Fitting a minibinder to a DUF2845 protein

How does a small helical protein hold a surface that is both greasy and charged? That is the problem posed by our target, a DUF2845 domain-containing protein from Alteromonadaceae. Its hydrophobic N-terminal stretch offers side chains to bury, but the site also includes acidic groups and exposed backbone, which are costly to take out of water without a partner.

The target sequence: MRFFGFLLFFISISALATDTTRVRNVKCKGGWVTEGTSKLEVISYCGQPKFSDITSGANMVKNEDLLFVIKRKDYIISFSGGKVTHIGMIK

The starting binder, 75 residues with three helices: DKHFIIKLKLEIKYVKNMEPSKEEAKEVEKMLIEQIKMLTYLYKKTKNPEKKEEILEETIIKIILLITFYELYLQ

The two are predicted to dock like this:
């Protein structure tokens, strides 16, 4: 818990202007992921992410960017408060 | 270019003022290493040269911060 109290570097990887295309959903083996899907459901449907980046914003809300490889494509799925807010497909 | 140097100086100042416990320092080190690994992967996968350069700059910043953090708190 205390490790999340550090304002580490103010910038998540999603803020790095990565070259992604926003998509409304992605189908994993266990189900569909859309905005609003919980982190637990995403892990259940898609398995473990390849990478994770956990940050906290200025308002102390936990932000996460998880990178998944799904059907040979890379997706960055962004979470705020444990729910999906953005899905980007890496070109 | 000027924004890169300003950002780097601010982040180094932040690191110098953290004063973490030994356990907190180990967790911060793990987070920095994970961030660098993800940035390296994104660099390899990104085709747009402008975006690749932005990723590279951020990677360099994180590496400098990891070295600074290690020297201050984990040596």
């Amino acid at each position: 818990m205390r490790f999340f109290g550090f304002l580490l570097f103010f910038i998540s990887i999603s803020a790095l202007a990565t070259d992604t295309t926003r998509v409304r959903n992605v189908k994993c083996k266990g189900g569909w992921v859309t905005e609003g899907t919980s982190k637990l459901e995403v892990i259940s449907y898609c398995g473990q992410p390849k990478f994770s980046d956990i940050t906290s914003g200025a308002n102390m809300v936990k932000n996460e960017d998880l990178l998944f490889v799904i059907k040979r494509k890379d997706y960055i799925i962004s979470f705020s408060g444990g729910k999906v807010t953005h899905i980007g497909m890496i070109k | 270019d000027k924004h890169f140097i300003i950002k780097l100086k601010l982040e180094i100042k932040y690191v110098k003022n953290m004063e973490p416990s030994k356990e907190e320092a180990k967790e911060v080190e793990k987070m920095l290493i994970e961030q660098i690994k993800m940035l390296t992967y994104l660099y390899k996968k990104t085709k747009n040269p402008e975006k690749k350069e932005e990723i590279l700059e951020e990677t360099i910043i994180k590496i400098i911060l990891l070295i600074t953090f290690y020297e201050l708190y984990l040596q």

All structures and binding effects here are computed, and none is measured. Each step edits the binder and is compared with the parent sequence, the best design so far. Only edits that improve on it are carried forward.

1. Problem: How would E11W+Y14R+L39M+Y41Q change the interaction with the target? Solution: It is predicted to weaken it greatly. In the parent, binder E11, Y14 and L39 rest on target F9, F10 and I13, while binder Y41 lies against target K50, F51 and L67 and hydrogen-bonds to D74. Losing both tyrosine rings plausibly costs hydrophobic contact, but the variant cannot be placed reliably, so no single edit can be blamed.

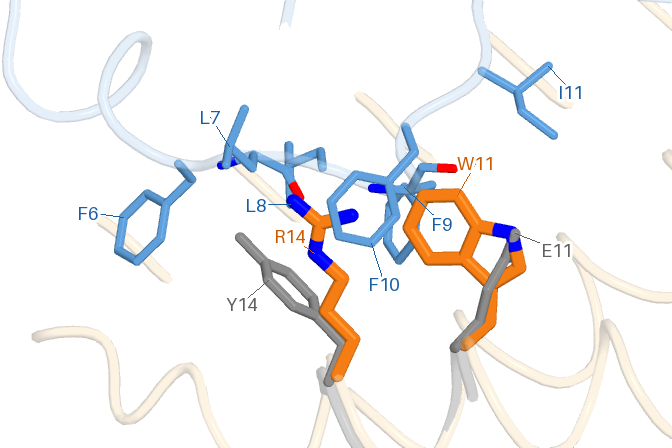
Y14R and E11W laid onto the earlier design's pose near target F9 and F10, with old side chains gray, new ones orange and target residues blue. Dashes in these pictures mark polar contacts in a single prediction; the text goes by what most predictions agree on, which may be fewer bonds.

2. Problem: Does P20F weaken or strengthen binding? Solution: Neither; predicted binding is about steady. The loop proline only grazes target F6, and phenylalanine makes fuller contact with it, to no evident benefit.

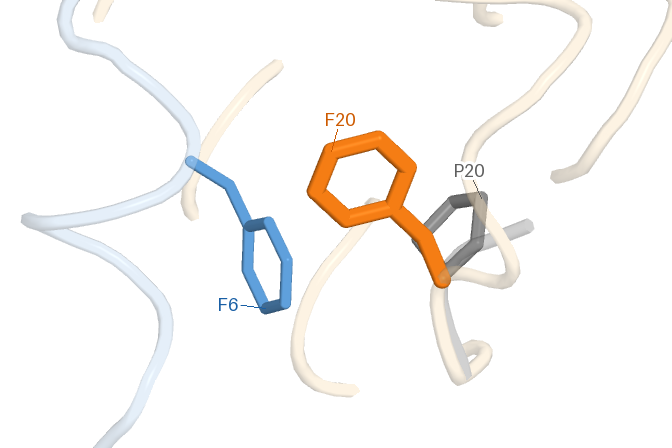
P20F beside target F6.

3. Problem: Does L42I favour or disfavour binding? Solution: It favours binding in the prediction and becomes the parent sequence. Both side chains, on helix 2, meet target L67. Elsewhere, binder E11 and L65 gain contact with target F10, while binder M38 leaves target L67. Isoleucine branches closer to the backbone, which may seat the helix a little differently.

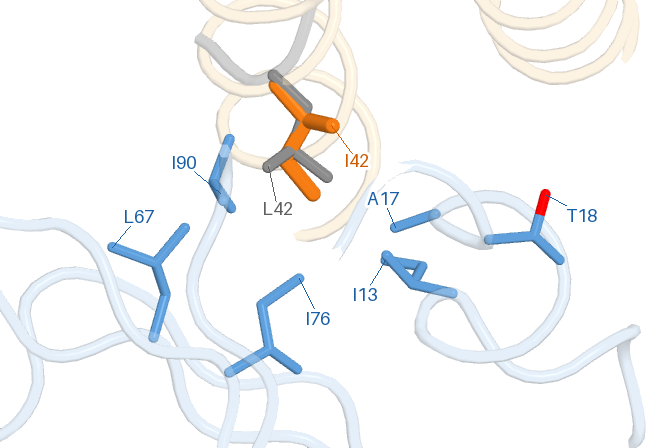
L42I among target I13, L67, I76 and I90.

4. Problem: Should M31K+K37M+K51F+E54K be considered a gain-of-binding variant? Solution: Yes, it is predicted to gain binding, and all four edits are kept. On helix 3, binder K54 forms a salt bridge with target D19, which the old glutamate would be expected to repel, and binder F51 covers target D19 and T20. Binder position 37 stays against target F51, while position 31 trades target L7 for a light touch on I54. The charge pairing is an attractive explanation, though it is not isolated.

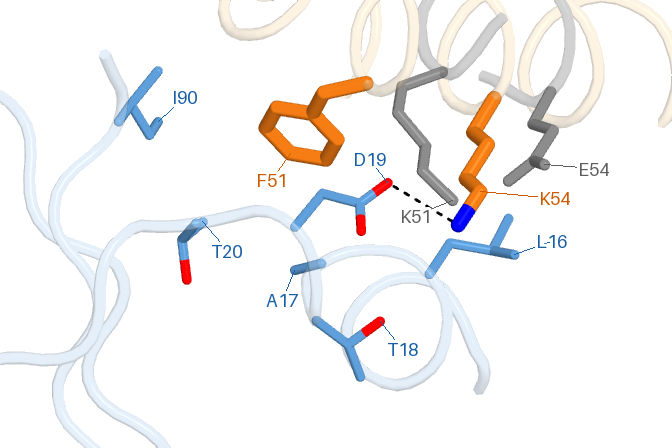
K51F and E54K near target L16, D19 and T20.

5. Problem: Does D1S+K31M+I42L+F51K lose or gain affinity relative to the parent sequence? Solution: It loses a great deal of predicted affinity, and the pose shifts. Binder L42 only brushes target L67 and I90, where isoleucine sat firmly. Binder M31 finds target F10, binder K51 pairs with target D19, and position 1 stays clear of the interface. Three earlier edits are undone together, so even a new salt bridge does not rescue the set.

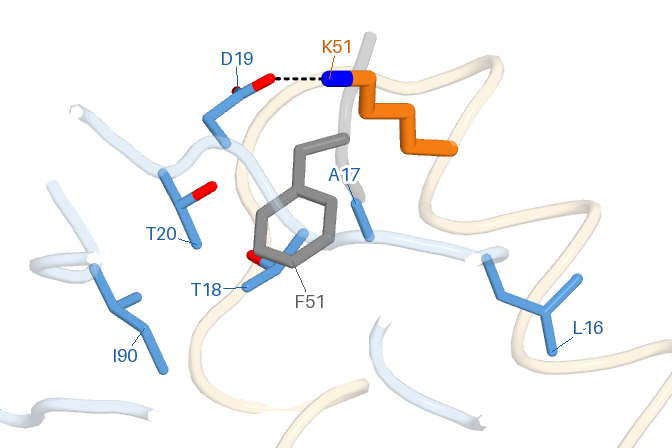
F51K near target T18, D19 and T20.

6. Problem: How would E58K change the interaction? Solution: It is predicted to strengthen it, and joins the parent sequence. The helix 3 glutamate lay against target L16; lysine instead hydrogen-bonds to the backbone of target S14. Its amine can donate to a carbonyl, which a carboxylate cannot, and that probably helps. Contacts also rearrange, with binder M18 and V28 reaching target I11 and binder E24 reaching target F4.

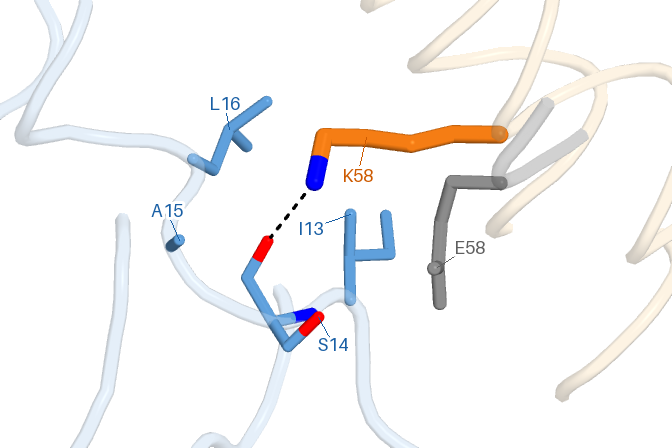
E58K beside target S14, A15 and L16.

7. Problem: Does L10K weaken or strengthen binding? Solution: Neither, according to the prediction. This helix 1 position makes no lasting target contact as leucine or lysine, although binder L32 loses touch with target I11.

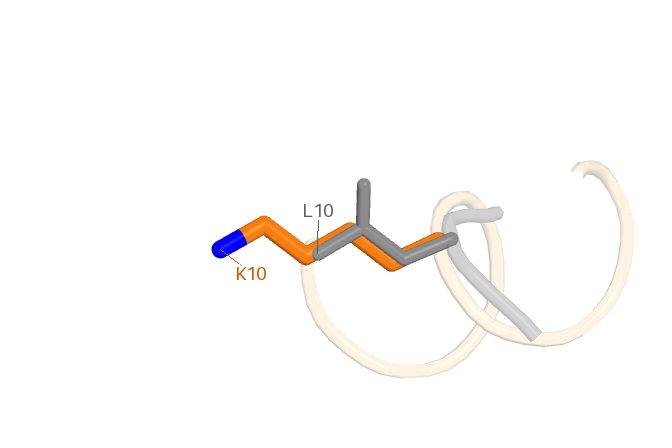
L10K, with no target residue close enough to draw.

8. Problem: Does E23N+E27N+E34Y+Q35R favour or disfavour binding? Solution: It strongly disfavours predicted binding, and the pose moves. Binder Q35 had hydrogen-bonded to both the target I11 backbone and D53; arginine forms a salt bridge with D53 but switches to the F10 backbone. Binder Y34 gains target F51 and S52, binder N27 gives up target F4, and position 23 remains out of contact. The new contacts may come at the expense of the overall fit.

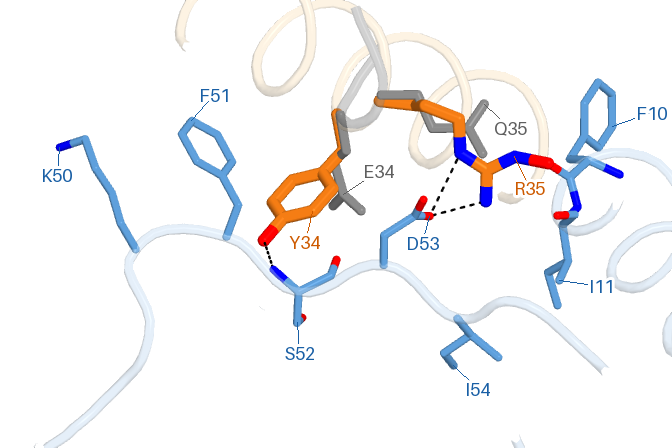
Q35R and E34Y near target F10, I11, F51, S52 and D53.

9. Problem: Should P20M be considered a gain-of-binding variant? Solution: No, it is predicted to lose binding. Neither residue holds the target steadily, yet the salt bridge from binder K31 to target D53 disappears. Since phenylalanine was tolerated here in an earlier parent, losing proline is not a sufficient explanation, and the local contacts offer none.

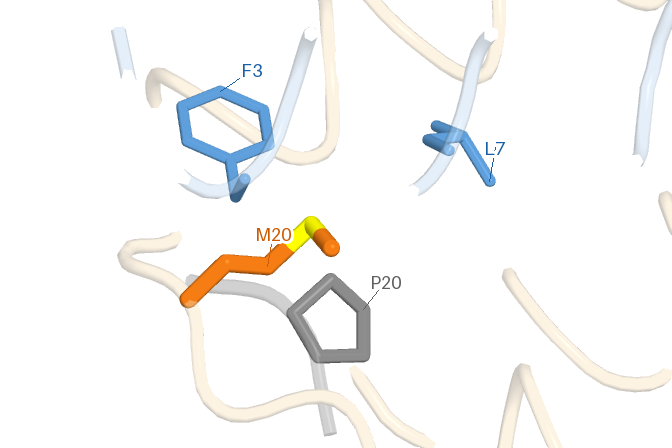
P20M near target F3 and L7.

10. Problem: Does E27M+K31I+N48D+K54W lose or gain affinity? Solution: Predicted affinity falls sharply, and no trustworthy complex emerges. In the parent, binder K31 now lies along target L8 and I11 and pairs with D53, while binder K54 pairs with target D19. Hydrophobic replacements cannot make those salt bridges, a likely cost. Binder E27 also touched target F4, and binder N48 bonded backbone to backbone with target K91, so blame cannot be apportioned.

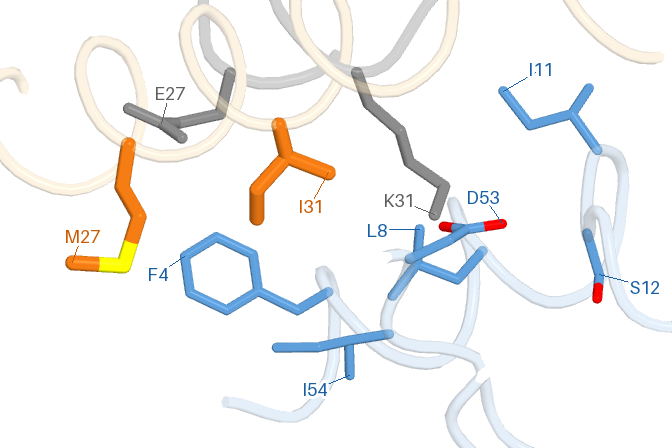
K31I and E27M near target F4, L8, I11 and D53.

11. Problem: How would K7R change the interaction? Solution: It likely wouldn't change it in the model. The edit preserves charge at a helix 1 position away from the target. Binder K31 picks up a hydrogen bond to the target I54 backbone, without an overall gain.

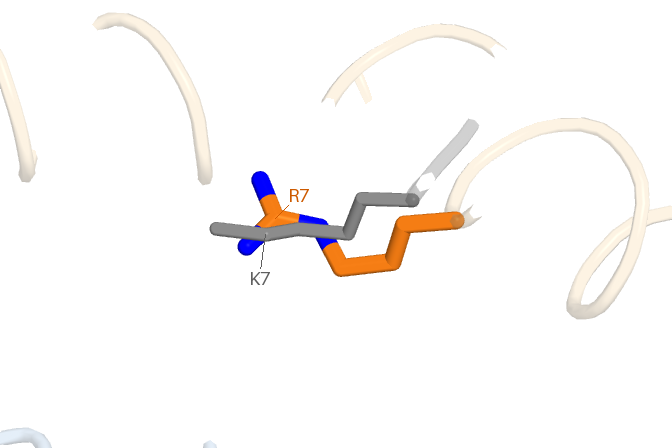
K7R, with no target residue within drawing range.

12. Problem: Does K31F+I42W+K54R+I55L weaken or strengthen binding? Solution: It is predicted to weaken it severely, leaving the binder's placement uncertain. Phenylalanine cannot replace the bond from binder K31 to target D53, and tryptophan may be too large where binder I42 fits among target L16, L67 and I90. The other edits are milder: arginine keeps the charge facing target D19, and binder I55 only skimmed target L16.

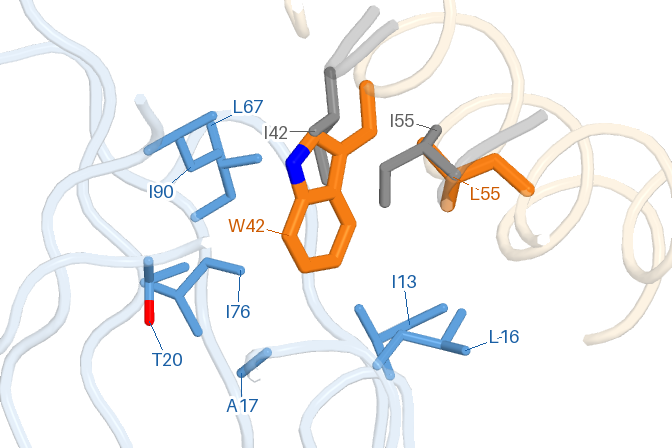
I42W and I55L near target L16, L67, I76 and I90.

13. Problem: Does I6K favour or disfavour binding? Solution: It does neither in the prediction. Both residues on helix 1 stay off the target. Binder M18 and L32 lose contact with target I11, apparently at little cost.

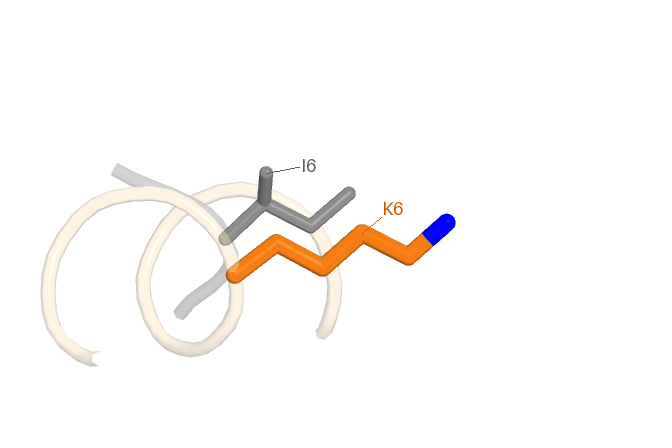
I6K, with no target residue near enough to show.

14. Problem: Should I42Q be considered a gain-of-binding variant? Solution: No, it suffers a large predicted loss. Glutamine abandons target L16, L67 and I90 for T18, and binder K31 and Q35 lose contacts with target I11. A polar amide probably suits this oily patch poorly. As a single edit, this is direct evidence that the position matters in the model.

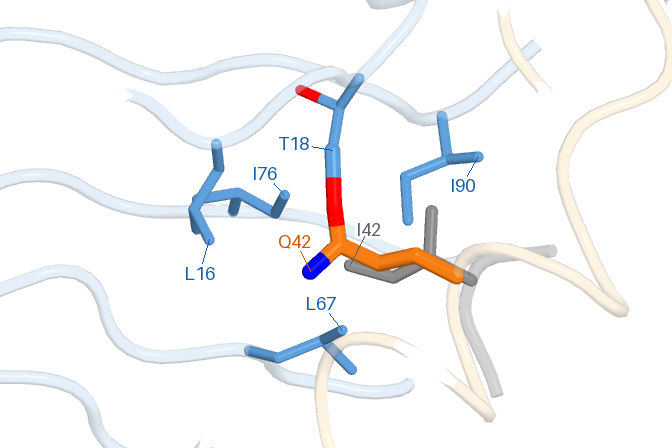
I42Q among target L16, T18, L67 and I90.

15. Problem: Does F51K lose or gain affinity? Solution: Neither gain nor loss is predicted. Binder K51 stays against target D19 and replaces the ring's contact with T20 by hydrogen bonds to the T20 backbone and T21. This polar edge seems to accept either residue, suggesting that position 51 alone did not drive steps 4 or 5.

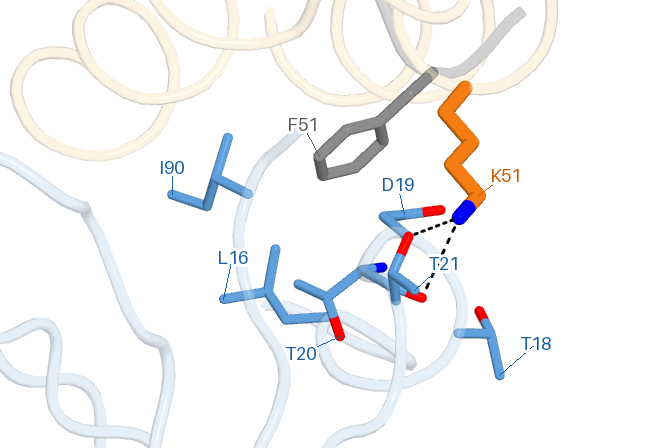
F51K beside target D19, T20 and T21.

16. Problem: How would M38F change the interaction? Solution: Little change is predicted. On helix 2, the ring keeps methionine's contacts with target L16 and F51 and extends to S52, D53 and L67. But binder I42 loses target L67, so the edit may simply redistribute contact.

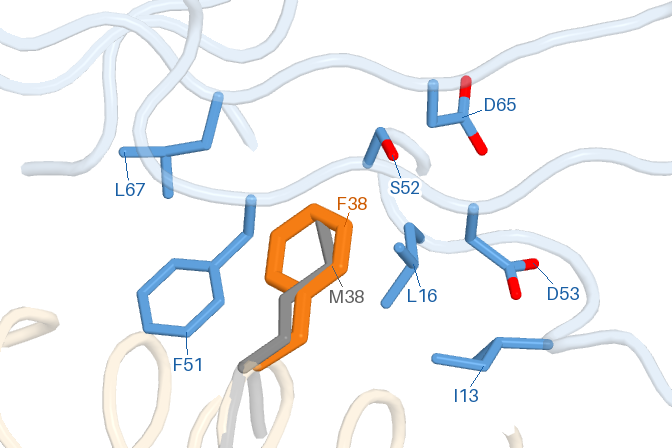
M38F among target L16, F51, S52, D53 and L67.

17. Problem: Does K45N weaken or strengthen binding? Solution: It weakens predicted binding. Binder K45, at the end of helix 2, forms a salt bridge with target D74. Asparagine is shorter and neutral and hardly reaches that aspartate, which likely explains the loss.

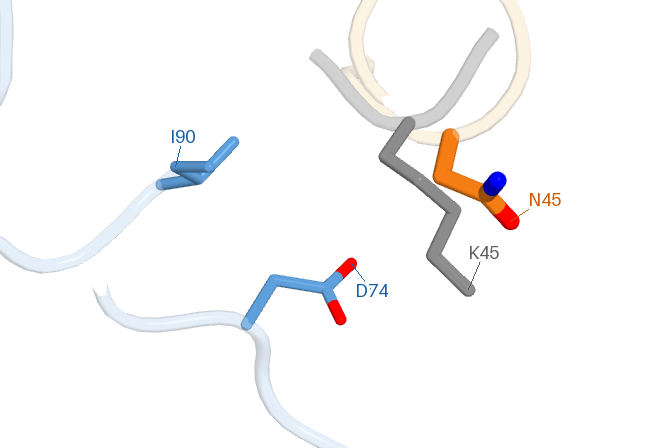
K45N near target D74 and I90.

18. Problem: Does L39A favour or disfavour binding? Solution: It disfavours binding in the model. Leucine on helix 2 sits against target I13, which alanine's methyl scarcely reaches. Binder K31 also loses target I11 and D53, suggesting that the leucine's bulk supports neighbouring contacts.

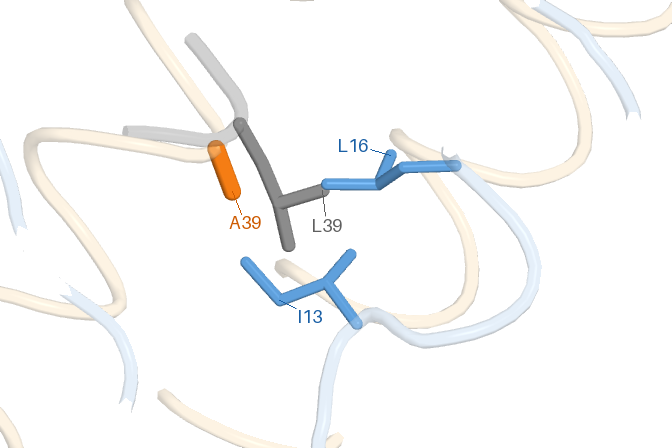
L39A beside target I13 and L16.

19. Problem: Should E24P be considered a gain-of-binding variant? Solution: No, predicted binding drops. Glutamate, early in helix 2, leans on target F4. Proline loses that contact, and binder M18 slips off target I11. The shorter side chain, or proline's constraint on the backbone, may be responsible.

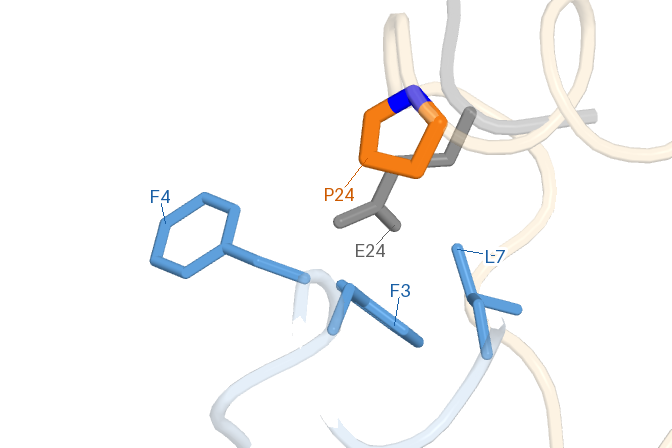
E24P near target F3, F4 and L7.

The best design overall is the step 6 sequence, carrying M31K+K37M+L42I+K51F+E54K+E58K. Its predicted binding is far better than the starting binder's, and its interface is modelled with confidence.

The final sequence: DKHFIIKLKLEIKYVKNMEPSKEEAKEVEKKLIEQIMMLTYIYKKTKNPEFKEKILEKTIIKIILLITFYELYLQ

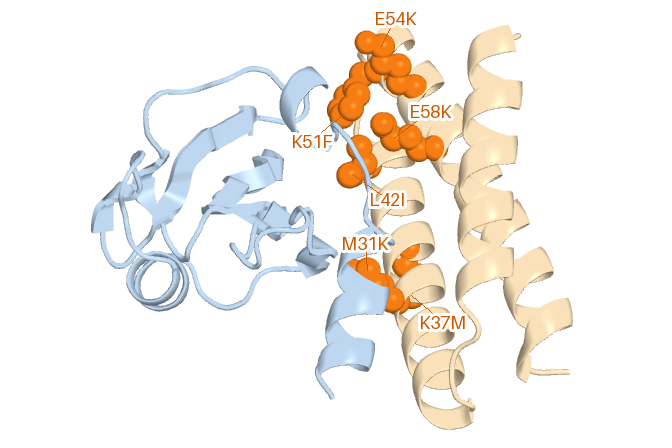
The whole final complex, with the target pale blue, the binder pale orange and side chains that differ from the start as orange spheres.

So what does this target want? The predictions favour a hydrophobic centre on helix 2: isoleucine at binder position 42 against target L16, L67 and I90, leucine at 39 against target I13, and methionine or phenylalanine at 38 against target F51.

Around that centre, they favour lysines that meet acids or backbone. Single edits support binder K45 opposite target D74 and binder K58 at the target S14 backbone. Binder K31 and K54, paired with target D53 and D19, look useful too, as do the hydrogen-bonding binder Q35 and Y41, though these were only changed in groups. Binder E24 is worth keeping against target F4, while positions 6, 7, 10 and 51 tolerate the changes tried.

The predictions argue against glutamine at binder position 42, alanine at 39, asparagine at 45, proline at 24 and methionine at 20. Less certainly, they discourage tryptophan at 42 and hydrophobic replacements for the lysines at 31 and 54. Extra contact alone is no promise of better predicted binding, especially when it displaces contacts already in place.